The target is FliL, a bacterial flagellar protein, here from Oceanospirillales. The binder is a helical miniprotein of 72 residues.

Target sequence: MLKRLLLMVFLGALIQPAWAADEPVEGAEDDYVNYIELKPFVSNFVSPGKLRFLKCEITIQVTSSAAHHAVNYHKPEVRHEILMLLSSKEEEQLKTVDAQHLLAQEALGKVQQVLLAEEGEAFVADLFFTSFVLQ

Starting binder: MSEKEEFLEFLKNSPDSVARAVARALLRGDTEIADKFYQIFLKNYSGDDLTEHVRRARELMLKHMEDFLKEQ

Folding the sequences together gives this model.
Amino acid sequence: MLKRLLLMVFLGALIQPAWAADEPVEGAEDDYVNYIELKPFVSNFVSPGKLRFLKCEITIQVTSSAAHHAVNYHKPEVRHEILMLLSSKEEEQLKTVDAQHLLAQEALGKVQQVLLAEEGEAFVADLFFTSFVLQ
Amino acid sequence: MSEKEEFLEFLKNSPDSVARAVARALLRGDTEIADKFYQIFLKNYSGDDLTEHVRRARELMLKHMEDFLKEQ
């Protein structure tokens, strides 16, 4: 079985590159994957004896065009809730791998809560850090 | 189950959302996106202070990603 051939035929039937220039992706929501990159976040936190900064970049994964539109339409509120979450953290909640995994889960939950409240649906599939720097 | 299938299952169930994103891209055959997220994963976890799961995910990616990225 040529799995690559079947995949190319399926994708070509729904969203060929020549057609993507003129038409939105429709009717392919089960296979739809899109990524929304948010502008960088900078947040301060206090460490013993000094003020330190978190700088991170976040990408949101959506799997439907409706979710893509909802995130973009509500982006200011989404950004506000993420910033409030980041600003609530102390160093111990930011510095370890496990803490960052929990933080990503919490940020995903905040975005889903905004969209549930505003749109009636959580929409967002996942959220991840594409950059995470403590300075 | 093959080693490649075990690798994909391990990443799909990772607590790390970038690792999950790599797996989803590989399963769709989107090698350009998979490589992008793989490089982000390596950047995020370039140090030595890693959890066991992330360390294992990095080892498996280093072992298997070249083969996946060579496929059309």
């Amino acid at each position: 079985m040529l799995k690559r051939l079947l995949l190319m035929v399926f994708l070509g039937a729904l969203i060929q590159p020549a057609w993507a220039a003129d038409e939105p992706v429709e009717g392919a929501e089960d296979d739809y994957v899109n990524y929304i990159e948010l502008k960088p976040f900078v947040s301060n936190f206090v460490s013993p004896g000094k003020l330190r900064f978190l700088k991170c970049e976040i990408t949101i994964q959506v799997t439907s065009s409706a979710a893509h539109h909802a995130v973009n339409y509500h982006k200011p509120e989404v950004r506000h809730e993420i910033l409030m979450l980041l600003s609530s953290k102390e160093e111990e909640q930011l510095k370890t791998v496990d803490a960052q995994h929990l933080l990503a889960q919490e940020a995903l939950g905040k975005v889903q809560q905004v969209l549930l409240a505003e749109e009636g649906e959580a929409f967002v599939a996942d959220l991840f850090f594409t950059s995470f720097v403590l300075q | 189950m093959s080693e490649k299938e075990e690798f994909l299952e391990f990443l799909k169930n990772s607590p790390d959302s970038v690792a999950r994103a790599v797996a989803r891209a590989l399963l769709r055959g989107d090698t350009e996106i998979a490589d992008k997220f793989y490089q982000i994963f390596l950047k995020n976890y370039s140090g030595d202070d890693l959890t066991e799961h992330v360390r294992r995910a990095r080892e498996l990616m280093l072992k298997h990603m070249e083969d996946f990225l060579k496929e059309q």

The site on FliL spans a strand surface that includes Tyr35, Glu37, Gln61 and Asp126 to Thr130, and an adjacent helical patch around Val97 and His101. In the starting design, binder helices 2 and 3 cover the strands, while the loops on either side of that pair reach the helical patch. All structures and outcomes here are computed predictions, untested by experiment. Each round mutates the working design, the best one so far, and is compared with it.

## Round 1: S17N

S17N is likely to be strongly detrimental to binding relative to the working design. Binder Ser17, in helix 2, hydrogen bonds to the backbone of target Leu127 and rests against Phe128. Asn17 holds no stable contact, the pose shifts, and binder Arg28 leaves target Val33. The longer amide probably cannot reproduce the hydroxyl's close approach to the strand.

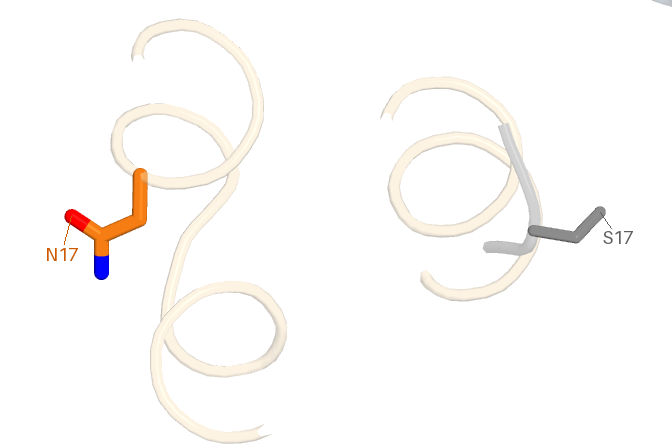
S17N, with no target residue near enough to draw; close-ups show the old side chain in gray, the new in orange and target residues in blue. The close-ups each come from a single predicted structure, whose polar contacts are dashed; the text counts only contacts that most of the models share.

## Round 2: S17T and T51I

S17T with T51I is predicted to make binding much weaker. Thr17 retains a hydroxyl but forms no lasting contact. The binder adopts a different pose, in which loop residue 51 meets target Pro48 instead of Val97. Branching at position 17 may crowd the strand, but the two effects cannot be separated.

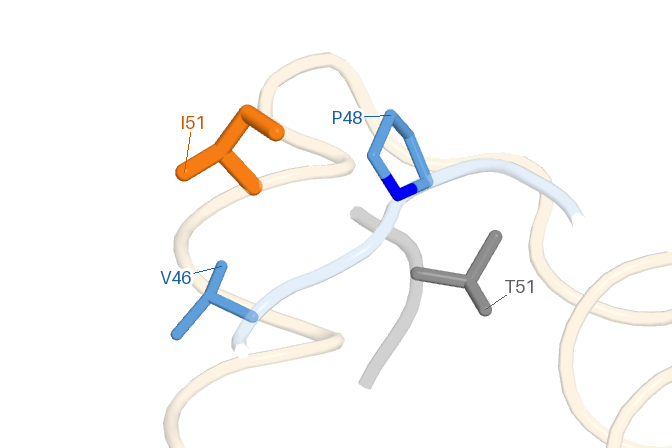
T51I with target Val46 and Pro48, the old binder overlaid on the new pose.

## Round 3: R20L

Carrying R20L, the binder is predicted to bind far worse than the working design. Binder Arg20, in helix 2, forms a salt bridge with target Asp126. Leucine is shorter and uncharged, and the model can no longer place the binder with confidence, suggesting that this charge pair helps anchor the helix.

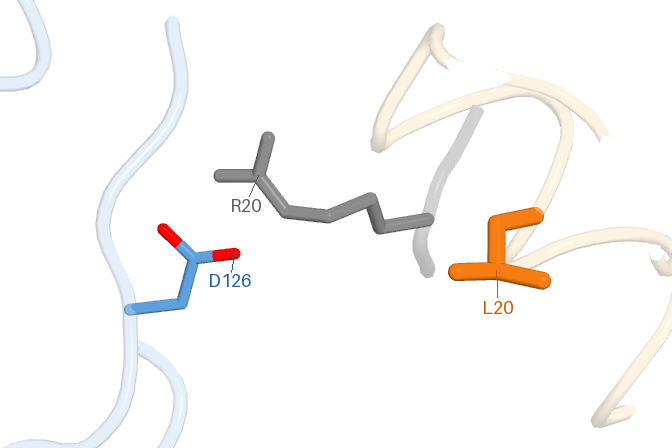
R20L with target Asp126.

## Round 4: S17D

S17D is likely to be very harmful to binding. No reliable pose emerges. Aspartate cannot donate serine's hydrogen bond to the backbone of target Leu127, and would bring a negative charge near target Asp126. Either could add to a poor steric fit.

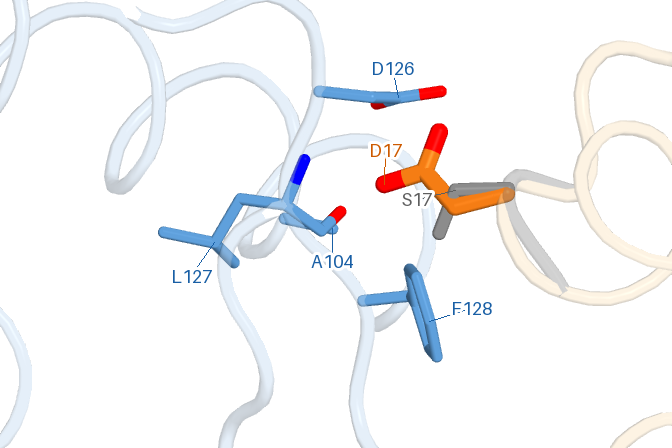
S17D overlaid on the earlier pose, with target Ala104, Asp126, Leu127 and Phe128.

## Round 5: H64R

H64R is predicted to make binding weaker. Neither histidine nor arginine at this helix 4 position maintains contact with the target, so the interface contacts do not explain the result.

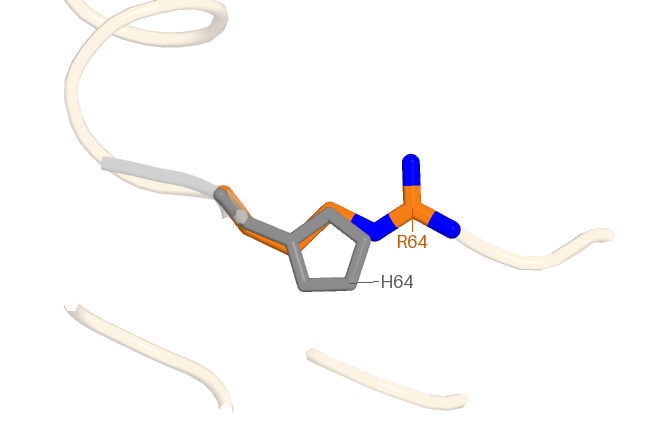
H64R, with no target residue near enough to draw.

## Round 6: A21V

With A21V, the binder is expected to bind far worse than the working design. Binder Ala21, in helix 2, sits against target Phe128, and with valine the pose becomes uncertain. A methyl group probably fills the available space, so that a branched side chain would hold the helix away from the ring.

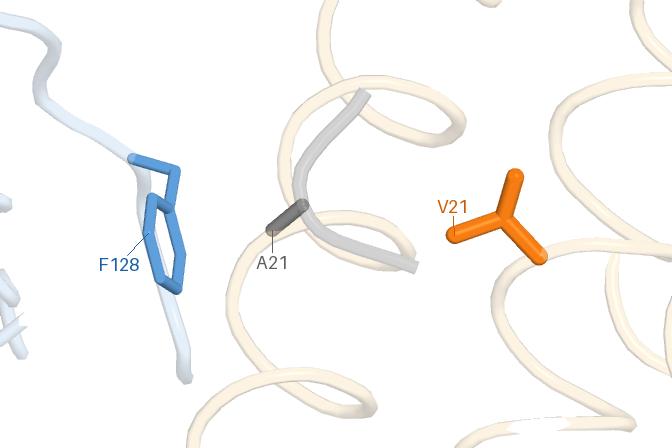
A21V overlaid on the earlier pose, with target Phe128.

## Round 7: S17A and L50R

S17A with L50R is likely detrimental to binding. The binder docks differently: Ala17, lacking the hydroxyl that bonds to target Leu127, only grazes Gln61, Thr63 and Ala125. In the binder loop, Arg50 loses the faint contact that leucine makes with target Val97. Neither mutation is isolated, but every replacement of Ser17 so far accompanies a disturbed pose, suggesting that both its size and its hydroxyl matter.

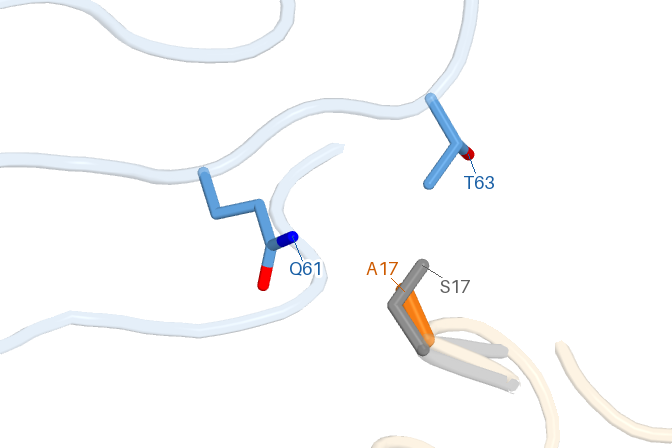
S17A with target Gln61 and Thr63, the old binder overlaid on the new pose.

## Round 8: D48L

D48L is predicted to make binding much stronger. Asp48, in the binder loop after helix 3, has no persistent target contact, whereas Leu48 settles against target Lys95, Thr96 and Val97. Leucine probably covers nonpolar surface that a carboxylate, costly to strip of water, leaves unused.

Elsewhere, binder Arg28 gains a hydrogen bond to target Tyr35, and binder Tyr45 reaches Gln100. Binder Pro15 loses contact with target His101, and binder Asn44 its hydrogen bond to the Phe129 backbone. D48L is carried forward in the working design.

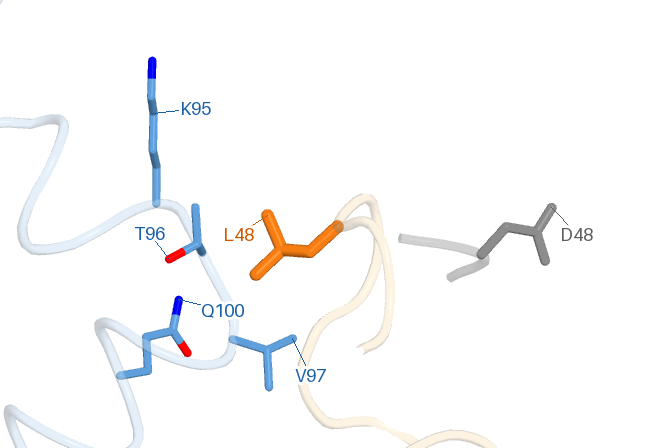
D48L with target Lys95, Thr96, Val97 and Gln100, the old binder overlaid on the new pose.

## Round 9: F37N and T51Y

Carrying F37N and T51Y, the binder is predicted to bind far worse than the working design, and its placement is unreliable. Binder Phe37, in helix 3, lies against both target Tyr35 and Phe128, an aromatic cluster that a small polar asparagine is ill suited to complete. Tyrosine at 51 may also be too bulky for threonine's place beside target Val97. Either change could be responsible.

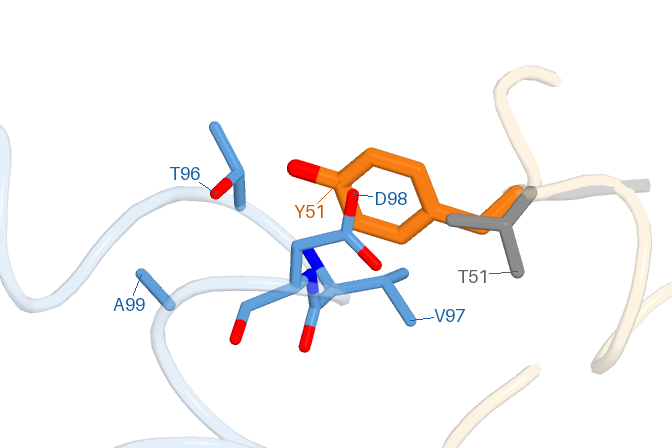
T51Y overlaid on the earlier pose, with target Thr96, Val97, Asp98 and Ala99.

## Round 10: R24Y and D49E

R24Y with D49E is likely beneficial for binding relative to the working design. Binder Arg24, in helix 2, hydrogen bonds to target Gln61 and forms a salt bridge with Asp126. Tyr24 gives these up and leans on target Val33, while binder Arg28 loses its hydrogen bond to Tyr35. Loop residue 49 only brushes target Val97, as either aspartate or glutamate.

Nonpolar packing may outweigh the lost polar bonds, especially with binder Arg20 still paired to Asp126, but neither mutation is tested alone. Both join D48L in the working design.

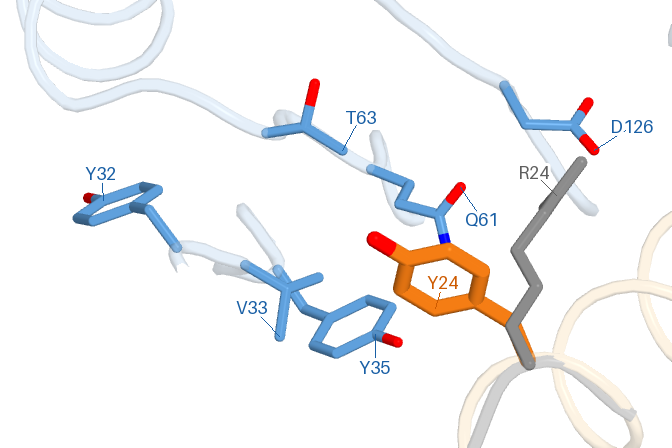
R24Y with target Tyr32, Val33, Tyr35, Gln61, Thr63 and Asp126.

## Round 11: V54Q

V54Q is predicted to make binding much weaker. Binder Val54, in helix 4, lies just within reach of target Val97 and His101. Gln54 presses against Val97 and hydrogen bonds to Asp98, but binder Tyr45 loses its contacts with target Gln100 and His101, and binder Leu48 separates from Lys95. The longer side chain appears to make its own contacts at the expense of the neighboring loop.

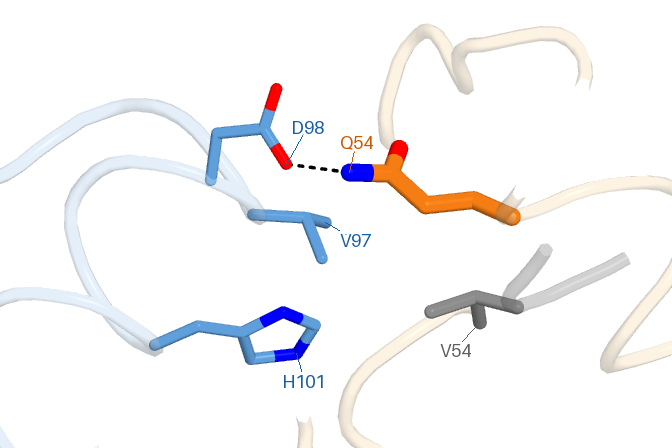
V54Q with target Val97, Asp98 and His101.

## Round 12: N44L

Carrying N44L, the binder is expected to bind far worse than the working design. Asn44, in the binder loop after helix 3, makes only glancing contact with target Phe129 and Thr130. Leu44 lies against Phe129 and Ser131, but binder Tyr24 loses target Val33 and binder Leu48 loses Thr96. These losses may offset the new packing, although the link is uncertain.

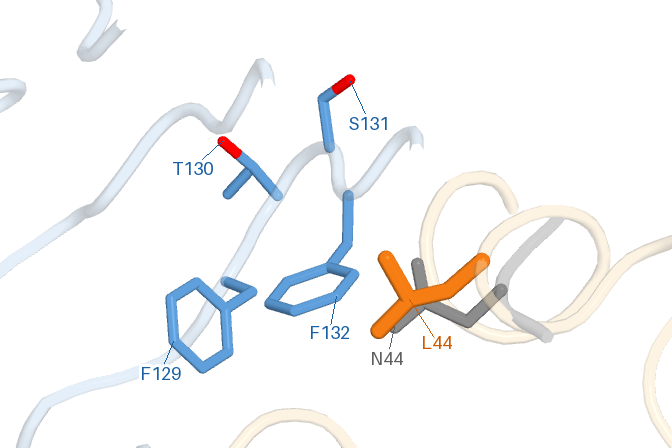
N44L with target Phe129, Thr130, Ser131 and Phe132.

## Round 13: N44L and V54Q

N44L with V54Q is likely to be strongly detrimental to binding. Leu44 contacts target Phe129, Ser131 and Phe132, while Gln54 meets Val97 and hydrogen bonds to His101. The pose shifts, with binder Tyr24 leaving target Val33 and binder Tyr45 again losing Gln100 and His101. Each mutation is unfavorable alone, and neither compensates for the other.

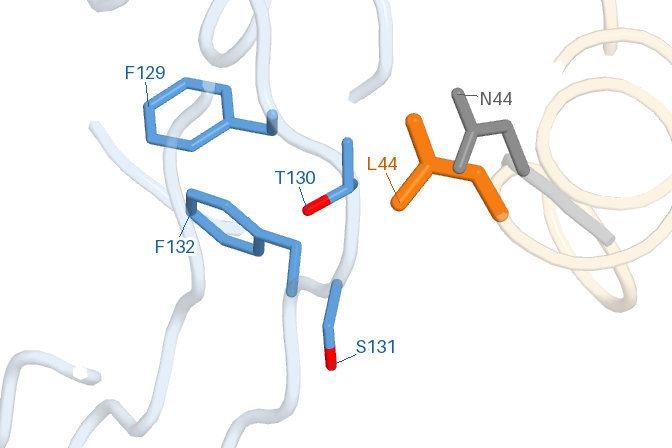
N44L with target Phe129, Thr130, Ser131 and Phe132, the old binder overlaid on the new pose.

## Round 14: H64R

H64R, now on the updated working design, is predicted to make binding much weaker. As in round 5, position 64 has no stable target contact with either side chain. An indirect effect on the binder's fold is possible, but the contacts give no evidence for one.

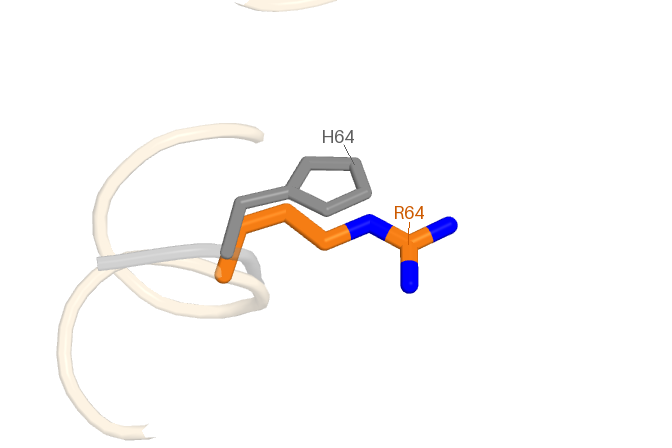
H64R, with no target residue in drawing range.

## Round 15: D35E and N44L

Carrying D35E and N44L, the binder is predicted to bind about as well as the working design. Position 35, in binder helix 3, engages the target with neither side chain. Leu44 again contacts target Phe129 and Ser131, while binder Tyr45 loses Gln100 and binder Leu48 loses Lys95. The contacts do not clearly explain why this pair fares better than N44L alone, so the cost of Leu44 seems to depend on context. Neither mutation is kept.

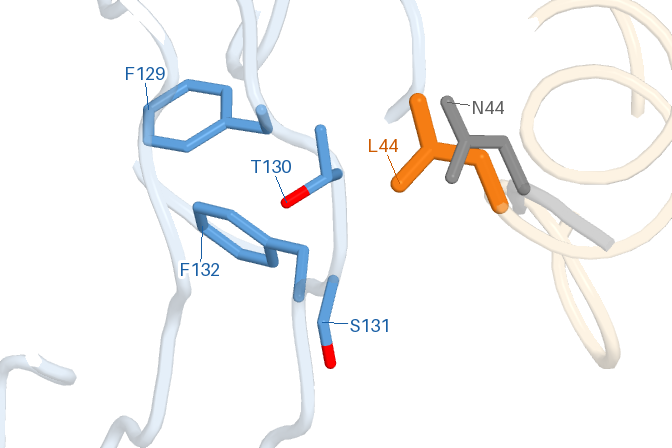
N44L with target Phe129, Thr130, Ser131 and Phe132.

## Round 16: L50E and A57E

L50E with A57E is likely detrimental to binding. Glu50 loses leucine's marginal contact with target Val97, and position 57, in binder helix 4, remains out of contact. Binder Arg20 gains a hydrogen bond to target Gln105, Asn44 regains its bond to the Phe129 backbone, and Tyr45 packs against His101. However, binder Asp16 loses its hydrogen bond to target His101, and Leu48 leaves Thr96. Added negative charge may unsettle this region, but neither glutamate can be singled out.

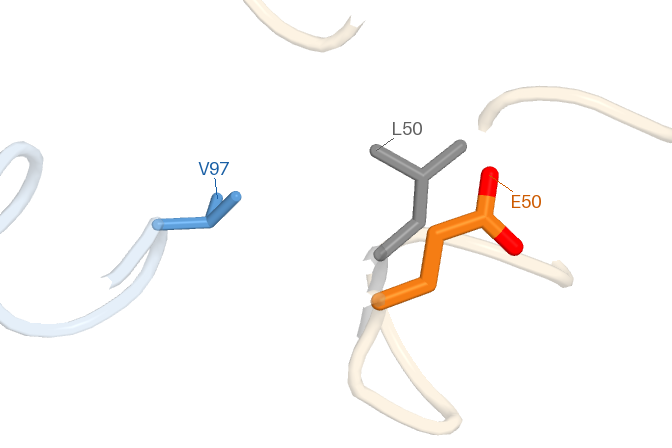
L50E with target Val97.

## Round 17: F68I

F68I is predicted to make binding essentially no different. Neither side chain at this helix 4 position holds a target contact, and exchanging one hydrophobic residue for another appears to be tolerated. The working design keeps Phe68.

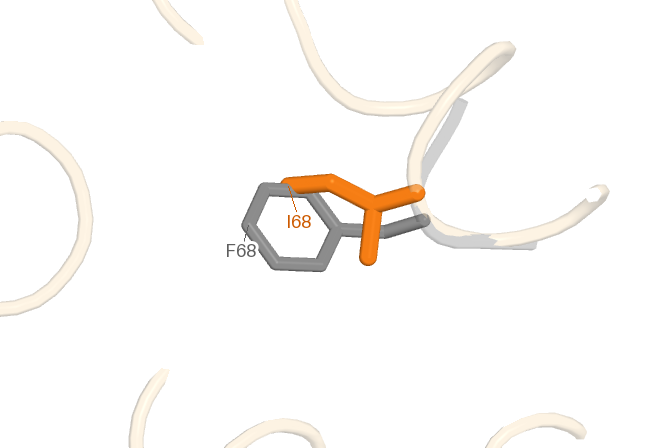
F68I, with no target residue near enough to draw.

## Round 18: D30I and Y45N

With D30I and Y45N, the binder is expected to bind far worse than the working design, and no dependable pose is found. Binder Asp30, in a loop, only skims target Val33. Binder Tyr45 lies across target Val97 and Gln100 and hydrogen bonds to His101, a span that asparagine is probably too short to cover. Losing the tyrosine is the more plausible cause, though it is not isolated.

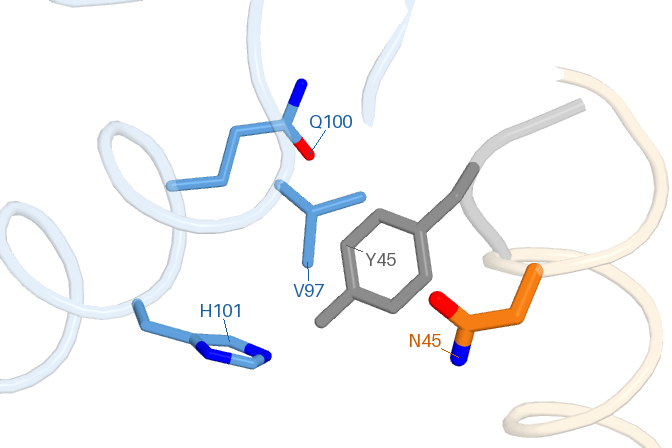
Y45N overlaid on the earlier pose, with target Val97, Gln100 and His101.

## Round 19: D35E

D35E is likely neutral for binding relative to the working design. It preserves the charge at a binder position with no sustained target contact. It thus shows no benefit of its own that would explain round 15, and is not kept.

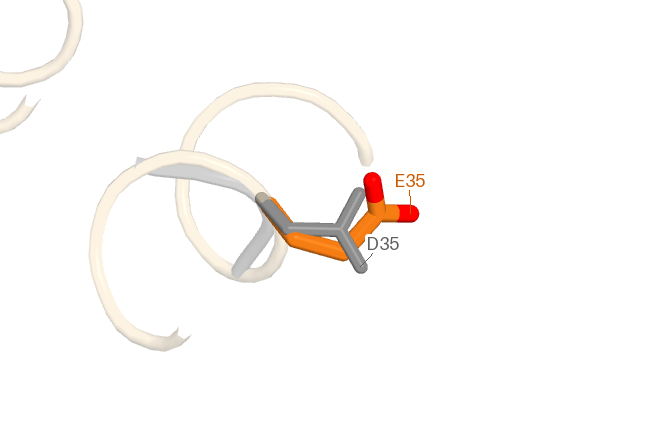
D35E, with no target residue near enough to draw.

## Final design

The best design is that of round 10, carrying R24Y, D48L and D49E. It is predicted to bind far better than the starting design, and its interface is modelled with confidence.

Final binder: MSEKEEFLEFLKNSPDSVARAVAYALLRGDTEIADKFYQIFLKNYSGLELTEHVRRARELMLKHMEDFLKEQ

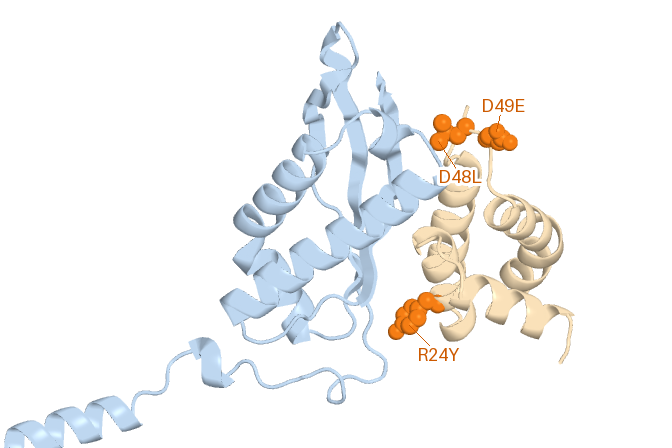
The final complex, with the target in pale blue, the binder in pale orange and side chains that differ from the start as orange spheres.

## What the target favors

On the strand surface, the predictions favor a close fit around target Phe128. Binder Ser17 supplies a small hydroxyl for the Leu127 backbone, Ala21 keeps a minimal side chain against the ring, and Arg20 provides a positive charge for Asp126. Binder Val18, Ile33, Phe37 and Ile40 add nonpolar cover across target Phe128, Tyr35 and Thr130, and Lys36 pairs with Glu37. At the edge, binder Tyr24 and Arg28 meet target Val33, with Arg28 also bonding to the Asp31 backbone. Support for Tyr24 comes only from its pairing with D49E.

On the helical patch, the predictions favor nonpolar contact around target Val97 and hydrogen bonds to His101. Leucine at binder position 48 gives the clearest predicted gain, alongside Tyr45 and Thr51 on Val97, with Tyr45 and Asp16 bonding to His101.

The predictions disfavor replacing binder Ser17, putting valine at 21, removing the charge at 20, and introducing glutamine at 54 or, for unexplained reasons, arginine at 64. Asparagine in place of Phe37 or Tyr45 also looks unfavorable, though each is tested only in a pair, and leucine at 44 is neutral at best. Overall, they favor added packing that leaves the main anchors in place over new contacts that displace them.